Edits to a minibinder against a LytTR family regulator

The target was a LytTR family transcriptional regulator from Bacteroidota, possibly just one domain of it. The site lay on strands and loops, mostly toward its C-terminal end, and was met by the strands of an 86-residue minibinder. All structures and outcomes here were computed rather than measured, so real binding may differ.

Target sequence: MKTINQKLSLGTSKGLYFFSPDEILRLEASSNYTFIHFTNNTKLLSSKVLKEFEQMLEPFGFVRTHRTHLVNRKHILCVTSDGNIIMKDASIAEISRRMKSGVMRALRNAA

Starting binder: SLEAELAKYGVEIVNIVNLKNGDQITLIVYTDKRGRRAYVRVRFAPSGRMLEKKVKGNKRLYRENLGMFERVFDVIREDVRRRARQ

Co-folded model of the target and the binder:
């Protein structure tokens, strides 16, 4: 498996941040903002909405599981029998009922 | 073992993450007799101070069992403190 080692940039009120998609564990919508959770247990707050990140990150294997959750499939620990995604940092990303079949299909194809 | 102690409460460990600063995150799941599941993610400092708690899954099940969860947290806390002394 080849990793695309591209840096992404994100401008914030505190500065311009650079990171690779592999460093992102998951993203979470909060009101009009998006939290970006990184594998080193840090996070950033962005004024971009989750949909913008979904579009940018889709080529890197990110999956929209809920209107408020976008997860990096590379950092999924497991999917529970009751339909929750456990991330490698022990966080939980819920799967919306409406999206469940599409999400499960996307995760199986990424095998 | 921690797993054996928690099993007495019907609680399983899903994952444990040890952070560079010494904090430990533990994700547990409680499954009741009806098969309902509550997931609880807790972060403890090496001192045993609880820094974070997040409940997912069946949140009503969590609220119905607060006393049991407090005992479970005590078990996890003591394990964290014991490991920090080693």
């Amino acid at each position: 498996m080849k990793t695309i080692n591209q840096k992404l940039s994100l401008g914030t009120s505190k500065g311009l941040y650079f990171f690779s998609p592999d460093e992102i564990l998951r993203l979470e919508a909060s009101s009009n903002y998006t939290f970006i959770h990184f594998t080193n247990n840090t996070k950033l707050l962005s004024s971009k909405v989750l949909k913008e990140f979904e579009q940018m990150l889709e080529p890197f294997g990110f999956v929209r599981t809920h209107r408020t959750h976008l997860v990096n499939r590379k950092h999924i620990l497991c999917v529970t029998s009751d339909g929750n995604i456990i991330m490698k940092d022990a966080s939980i990303a819920e799967i919306s009922r409406r999206m469940k079949s599409g999400v499960m299909r996307a995760l199986r194809n990424a095998a | 073992s921690l797993e054996a102690e928690l099993a007495k409460y019907g609680v399983e460990i899903v994952n444990i993450v040890n952070l560079k600063n010494g904090d430990q995150i533990t994700l547990i799941v409680y499954t009741d007799k009806r098969g309902r599941r509550a997931y609880v993610r807790v972060r403890f400092a090496p001192s045993g101070r609880m820094l974070e708690k997040k409940v997912k899954g069946n949140k009503r099940l969590y609220r119905e069992n607060l006393g049991m969860f407090e005992r479970v947290f005590d078990v996890i806390r003591e394990d964290v403190r014991r490991r920090a002394r080693q």

The target's site combined nonpolar residues (L77, I86, A90, I92) with polar ones (N41, T80, S81, S91) and acids (D82, D89, E94). Each mutant was made from, and compared with, the best design so far, called the parent. All edits were in the binder.

The first mutant was N15H, on the first strand, where the asparagine touched target L77 and hydrogen bonded to the backbone of K88. Predicted affinity increased greatly, and this became the parent. Histidine kept both interactions and also reached target A90, so its ring probably covered more surface while still supplying a well-placed polar group.

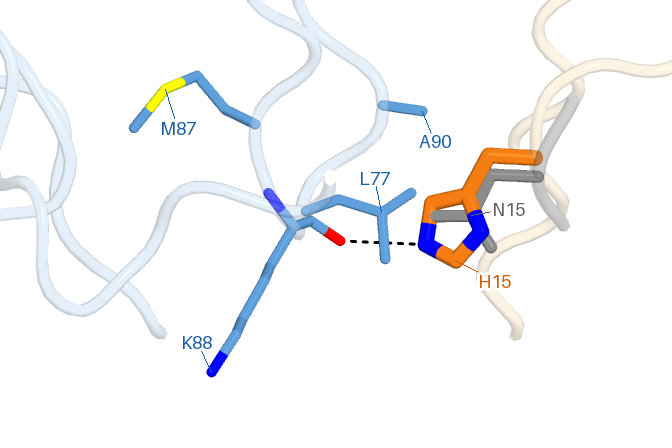
N15H beside target L77, M87, K88 and A90, with the old side chain gray, the new one orange and target residues blue. Here and below, any dashes link polar atoms that lie close in one sampled model; the text counts only contacts that most of the models share.

K56F changed a fourth-strand lysine that rested against target I92. The result was a predicted loss. Phenylalanine still touched I92, but binder R41 lost a contact with target S91. The ring found no new partner, and giving up a positive charge near target E94 may have been unfavorable.

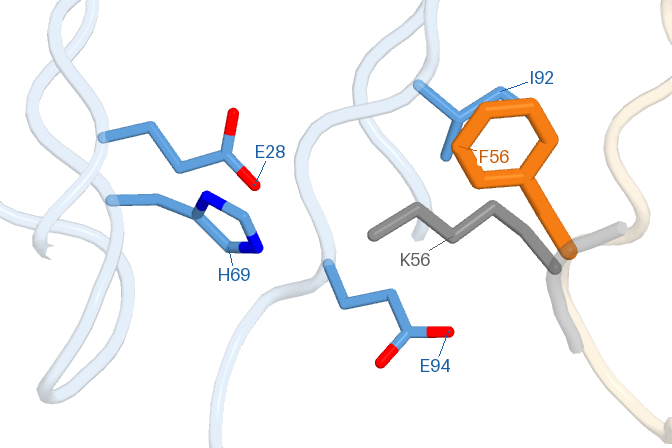
K56F with target E28, H69, I92 and E94.

H15F/R37A/K56Q replaced the histidine at target L77, K88 and A90, a third-strand arginine that hydrogen bonded to target S81 and formed a salt bridge with D82, and the lysine at target I92. Predicted affinity decreased sharply. The binder could not be placed reliably, leaving no new contacts to inspect. Neither phenylalanine nor alanine has a side chain that can hydrogen bond, a plausible cause, though the edits could not be separated.

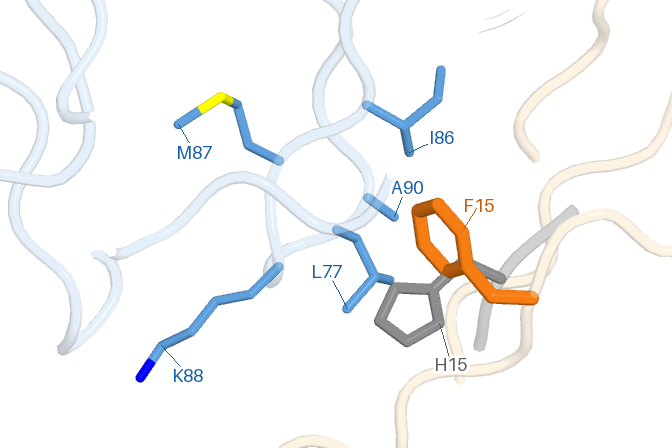
H15F with target L77, I86, M87, K88 and A90.

In Q24R/R34S/K56N, the second-strand glutamine and the loop arginine had no consistent target contact, while the lysine lay against target I92. This brought a predicted gain, and all three edits were carried forward. Binder N56 stayed against I92 and added a hydrogen bond to target E94. That bond may have helped, but the other two edits could also have contributed.

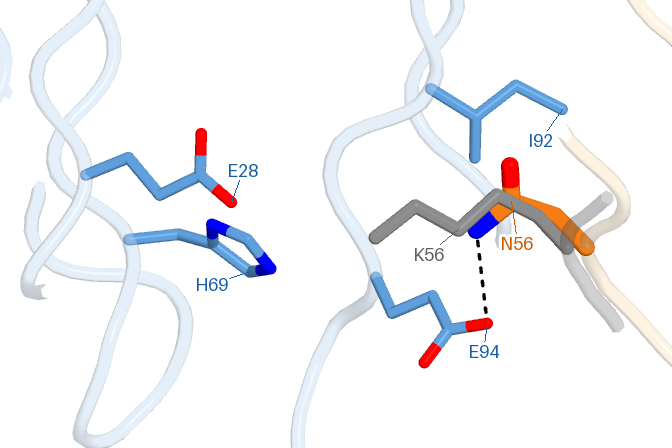
K56N with target E28, H69, I92 and E94.

H15Y/L19I/R43K altered the histidine bonded to the backbone of target K88, a first-strand leucine touching target N41, and a third-strand arginine that only grazed N41. Predicted affinity decreased. Tyrosine lay against target L77, K88 and A90 without the hydrogen bond, isoleucine still met N41, and lysine made no lasting contact. The missing bond is a reasonable suspect, since tyrosine's hydroxyl sits much farther out than histidine's nitrogens.

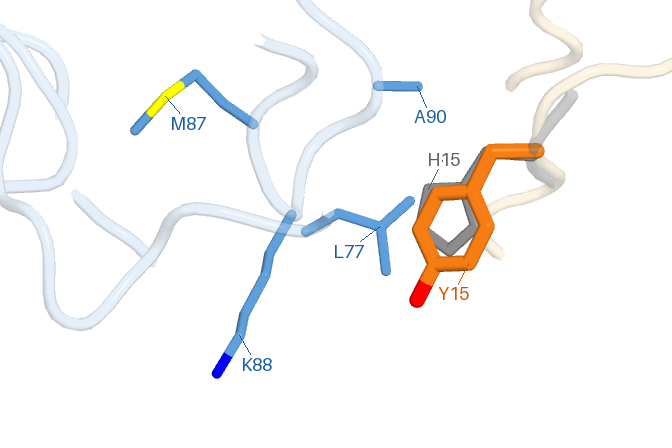
H15Y with target L77, M87, K88 and A90.

N18D put an acid at a first-strand position with no regular partner on the target. Predicted affinity was essentially unchanged, and the edit was not kept. Aspartate found no partner either, which likely explains why the charge mattered so little.

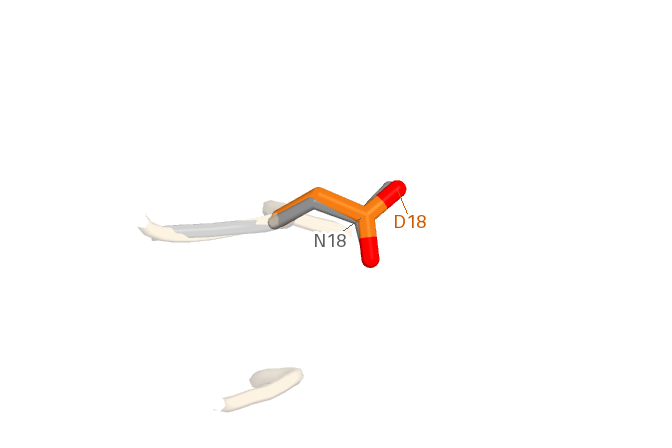
N18D, with no target residue close enough to draw.

R37L/Y39N/R41K changed a row of third-strand side chains. Binder R37 hydrogen bonded to target S81, while binder Y39 lay against target T80, D82 and I92 and hydrogen bonded to D82. Binder R41 formed a salt bridge with target D89, bonded to the backbones of D89 and A90, and touched A90 and S91. A large predicted loss followed, with no dependable model of the complex. Leucine cannot replace the arginine's bond, and the shorter asparagine and lysine probably could not rebuild the rest of the network.

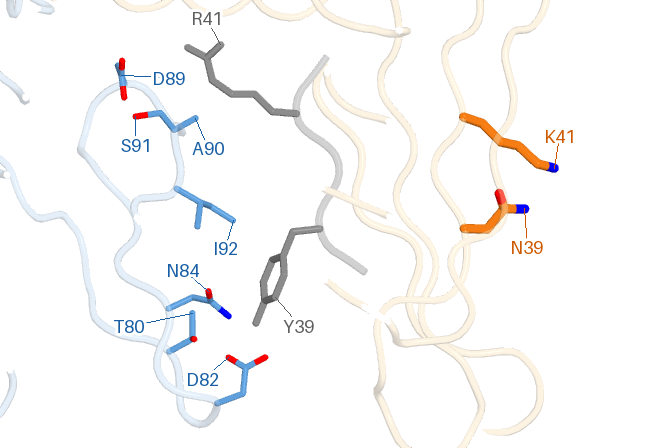
R41K and Y39N laid onto the parent's pose, with target T80, D82, N84, D89, A90, S91 and I92.

G10D replaced a loop glycine that had no stable contact with the target. Predicted affinity stayed about level, so the parent was retained. The aspartate also stayed out of the interface, and the loop apparently tolerated a side chain there.

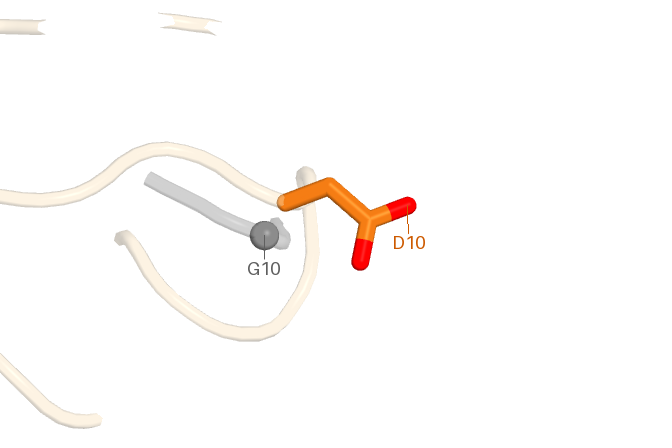
G10D, with no target residue near enough to show.

R41F exchanged the arginine that paired with target D89 and bonded to the backbones of D89 and A90. Predicted affinity decreased steeply, and the binder's position became uncertain. This single edit showed that the arginine mattered in its own right, probably because an aromatic ring offers neither a charge for the acid nor donors for backbone carbonyls.

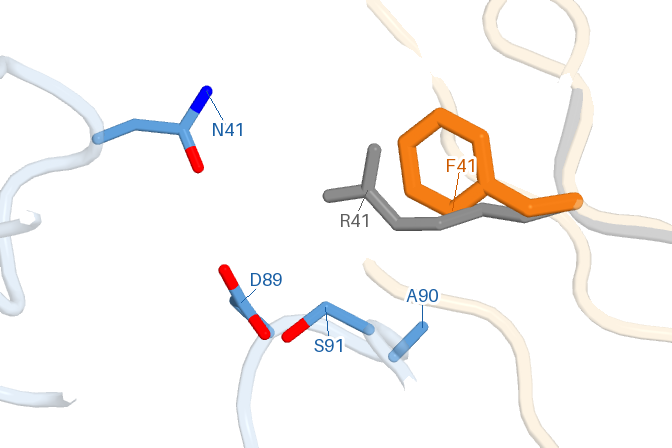
R41F laid onto the parent's pose, with target N41, D89, A90 and S91.

L27I/R37L/Y39L involved the second-strand leucine seated against target I86, A90 and I92, plus the arginine and tyrosine bonded to target S81 and D82. The predicted loss was large. Isoleucine kept the same partners, binder L37 only brushed S81 and D82, and binder L39 touched target T80, N84, I86 and I92 with no hydrogen bond. Elsewhere, binder V17 and I25 gained contact with target A90, while binder R41 traded A90 for I92 and lost its salt bridge and backbone bond to D89. The added nonpolar contact seemingly could not pay for the lost polar interactions.

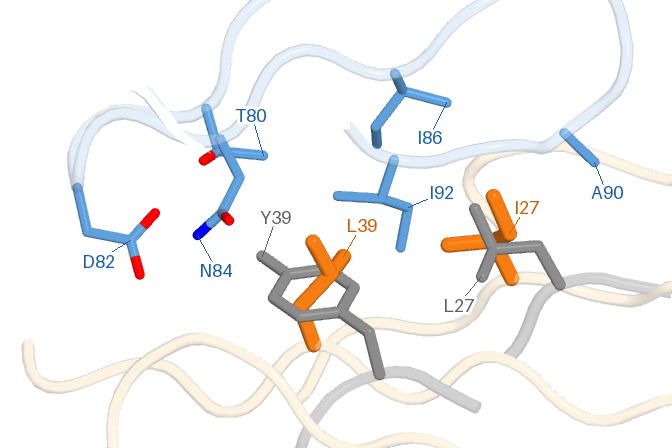
Y39L and L27I with target T80, D82, N84, I86, A90 and I92.

R37H/R41H/R43L replaced the arginines that bonded to target S81, paired with D89 and grazed N41, respectively. The mutant showed a heavy predicted loss and gave no trustworthy binding arrangement. Histidine is shorter than arginine and mostly neutral, so the strand likely lacked the reach and charge suited to this acidic surface.

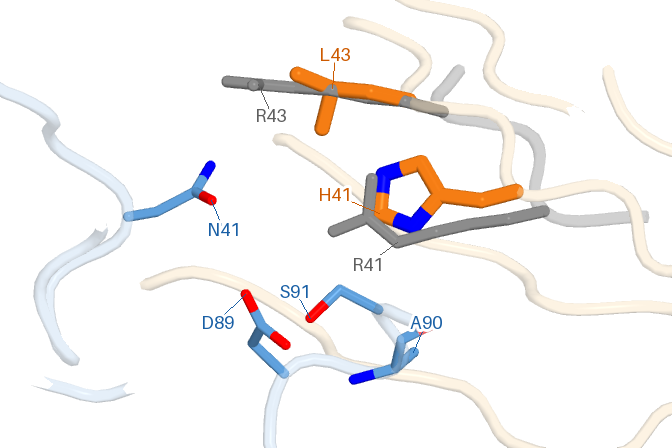
R41H and R43L with target N41, D89, A90 and S91.

G10D/T26V/Y30H combined the earlier loop edit with two on the second strand, all at positions without persistent target contact. Predicted affinity increased, making this the parent. None of the new residues engaged the target, and binder N56 lost its bond to target E94, so the contacts do not explain the gain. An effect on the binder's own fold is possible, as valine suits strands.

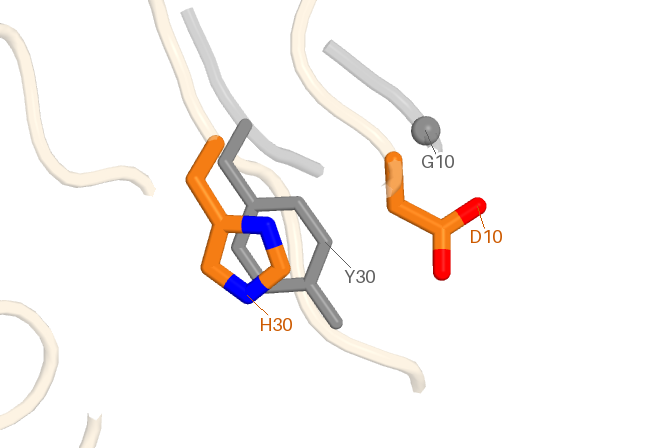
G10D and Y30H, with no target residue close enough to draw.

Y39V shortened the residue that spanned target T80, D82 and I92 and hydrogen bonded to D82. Predicted affinity decreased greatly, and no reliable complex emerged. Valine has no hydroxyl and is probably too short to bridge the nonpolar patch and the acidic loop.

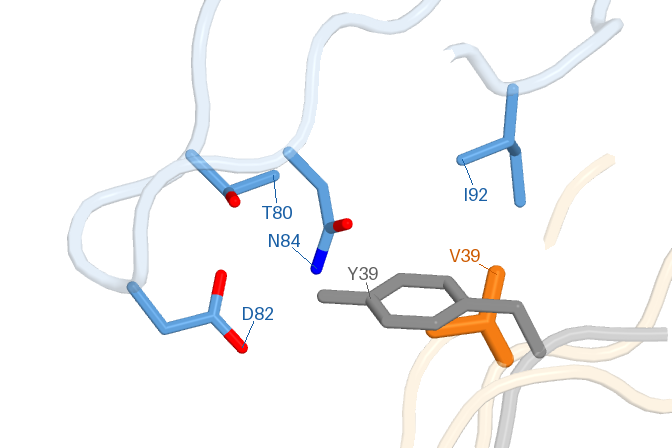
Y39V with target T80, D82, N84 and I92.

L27M swapped the leucine against target I86, A90 and I92 for an unbranched side chain. It produced a large predicted loss. Methionine retained A90 and I92 but lost I86, suggesting that this patch selects for shape as well as hydrophobicity.

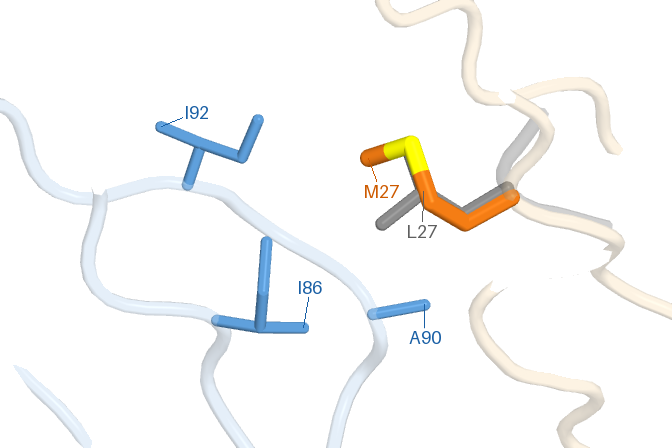
L27M with target I86, A90 and I92.

L19V/Y39G/R41E changed the leucine at target N41, the tyrosine at T80, D82 and I92, and the arginine paired with D89. There was a steep decrease in predicted affinity, and the binder's placement was unresolved. Glycine removed the ring altogether and glutamate would face another acid, so either could have been enough.

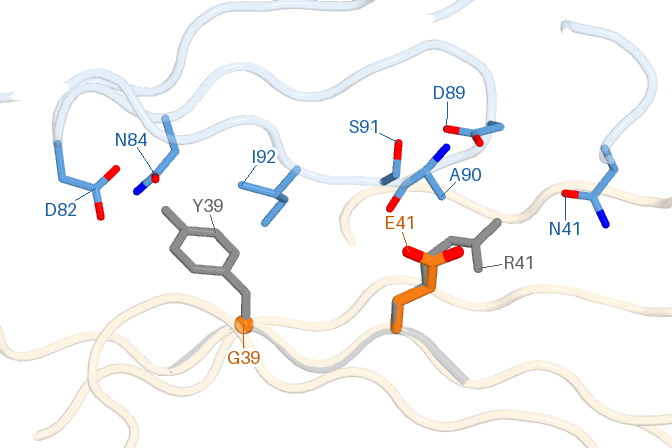
R41E and Y39G laid onto the parent's pose, with target N41, D82, N84, D89, A90, S91 and I92.

L27F put an aromatic ring where leucine met target I86, A90 and I92. The predicted loss was severe, with no convincing bound structure. Phenylalanine may have been too bulky or too flat for the space leucine filled.

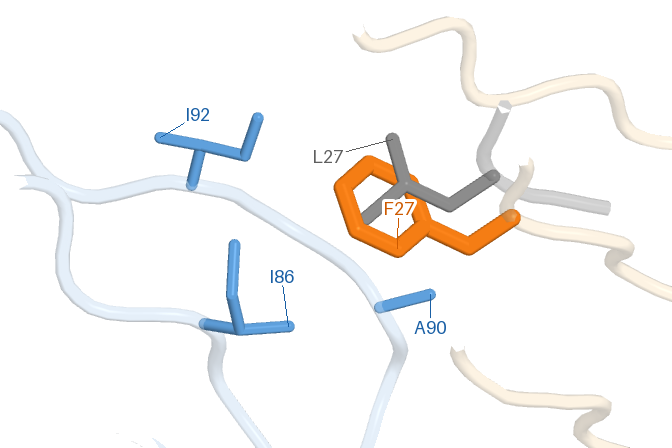
L27F with target I86, A90 and I92.

H15Y/V17M/L27Y enlarged the histidine at target L77, K88 and A90, a first-strand valine touching target D89, and the leucine on the nonpolar patch. Predicted affinity decreased sharply. Contacts could not be assigned with confidence, but crowding seems likely, and tyrosine at binder position 15 had earlier failed to keep the backbone bond.

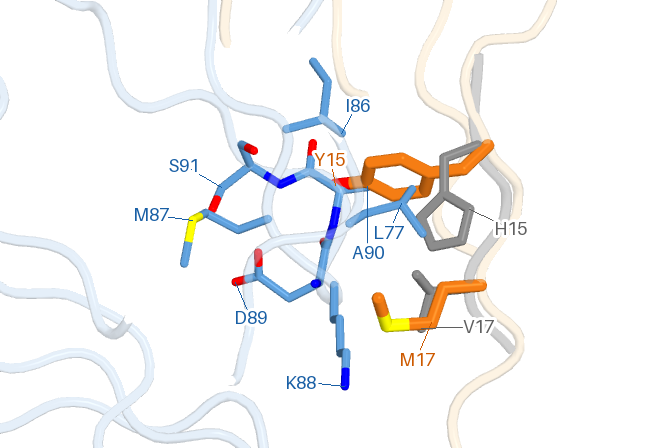
H15Y and V17M laid onto the parent's pose, with target L77, I86, M87, K88, D89, A90 and S91.

L27I/R37K/R43H edited the leucine at target I86, A90 and I92, the arginine that in this parent bonded to S81 and paired with D82, and the arginine skimming N41. A large predicted loss resulted, without a well-defined complex. Isoleucine preserves hydrophobicity and lysine preserves charge, so side-chain geometry may have mattered, although no one edit can be blamed.

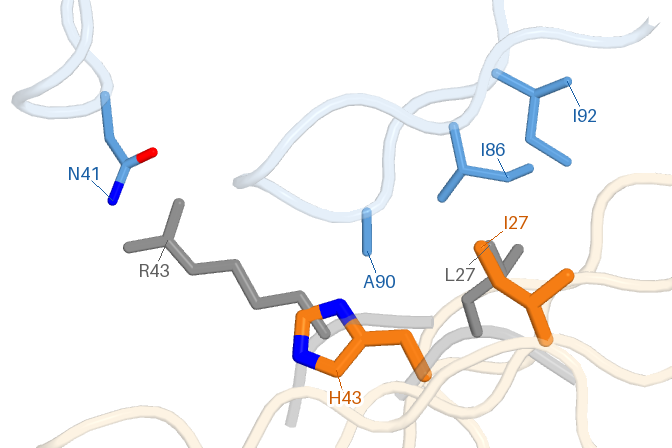
L27I and R43H with target N41, I86, A90 and I92.

R37M replaced the arginine engaging target S81 and D82 with a long, neutral residue. Predicted affinity decreased. Methionine leaned against D82 but made neither the hydrogen bond nor the salt bridge, suggesting that arginine's charged tip contributed something length alone could not.

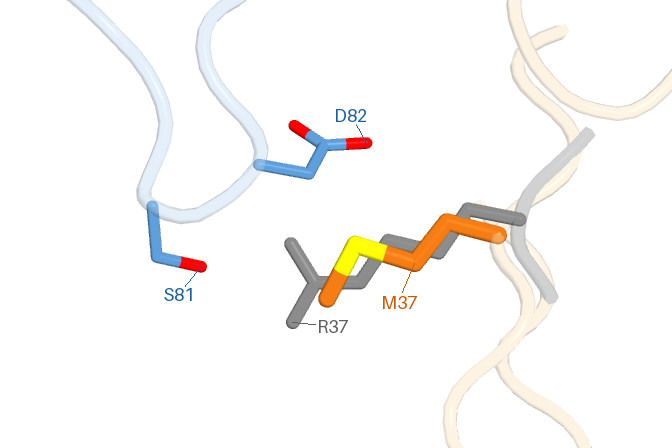
R37M with target S81 and D82.

The best design overall was therefore the parent formed by G10D/T26V/Y30H, which also carried N15H and Q24R/R34S/K56N. It showed a large predicted gain over the start, and its interface was modelled with confidence.

Final binder: SLEAELAKYDVEIVHIVNLKNGDRIVLIVHTDKSGRRAYVRVRFAPSGRMLEKKVNGNKRLYRENLGMFERVFDVIREDVRRRARQ

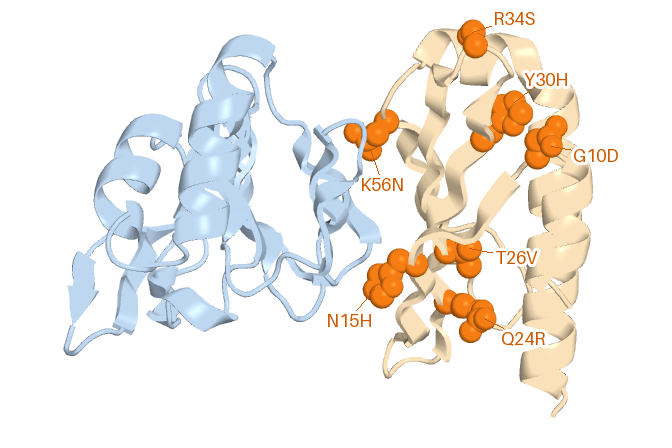
The final complex, with the target pale blue, the binder pale orange and side chains that differ from the start as orange spheres.

Against this target, the predictions favored a closely fitted nonpolar center surrounded by specific polar contacts. The center was binder L27 on target I86, A90 and I92, where both methionine and phenylalanine were costly. Around it, they favored tyrosine at binder position 39 to span target I92 and D82, arginine at 41 for the charge and backbone of target D89, and arginine at 37 for target S81 and D82. Histidine did best at binder position 15, covering target L77 and A90 while bonding to the K88 backbone.

Binder V14, V17 and L19 added contacts with target I86, D89 and N41, and the small, polar N56 sat against target I92, though none of these side chains was assessed alone. Positions outside the interface left more room for change. The predictions argued against bulky aromatics at binder positions 27, 41 and 56, against shrinking binder Y39, and against trading the hydrogen bonds and positive charges facing the target's aspartates for more hydrophobic surface.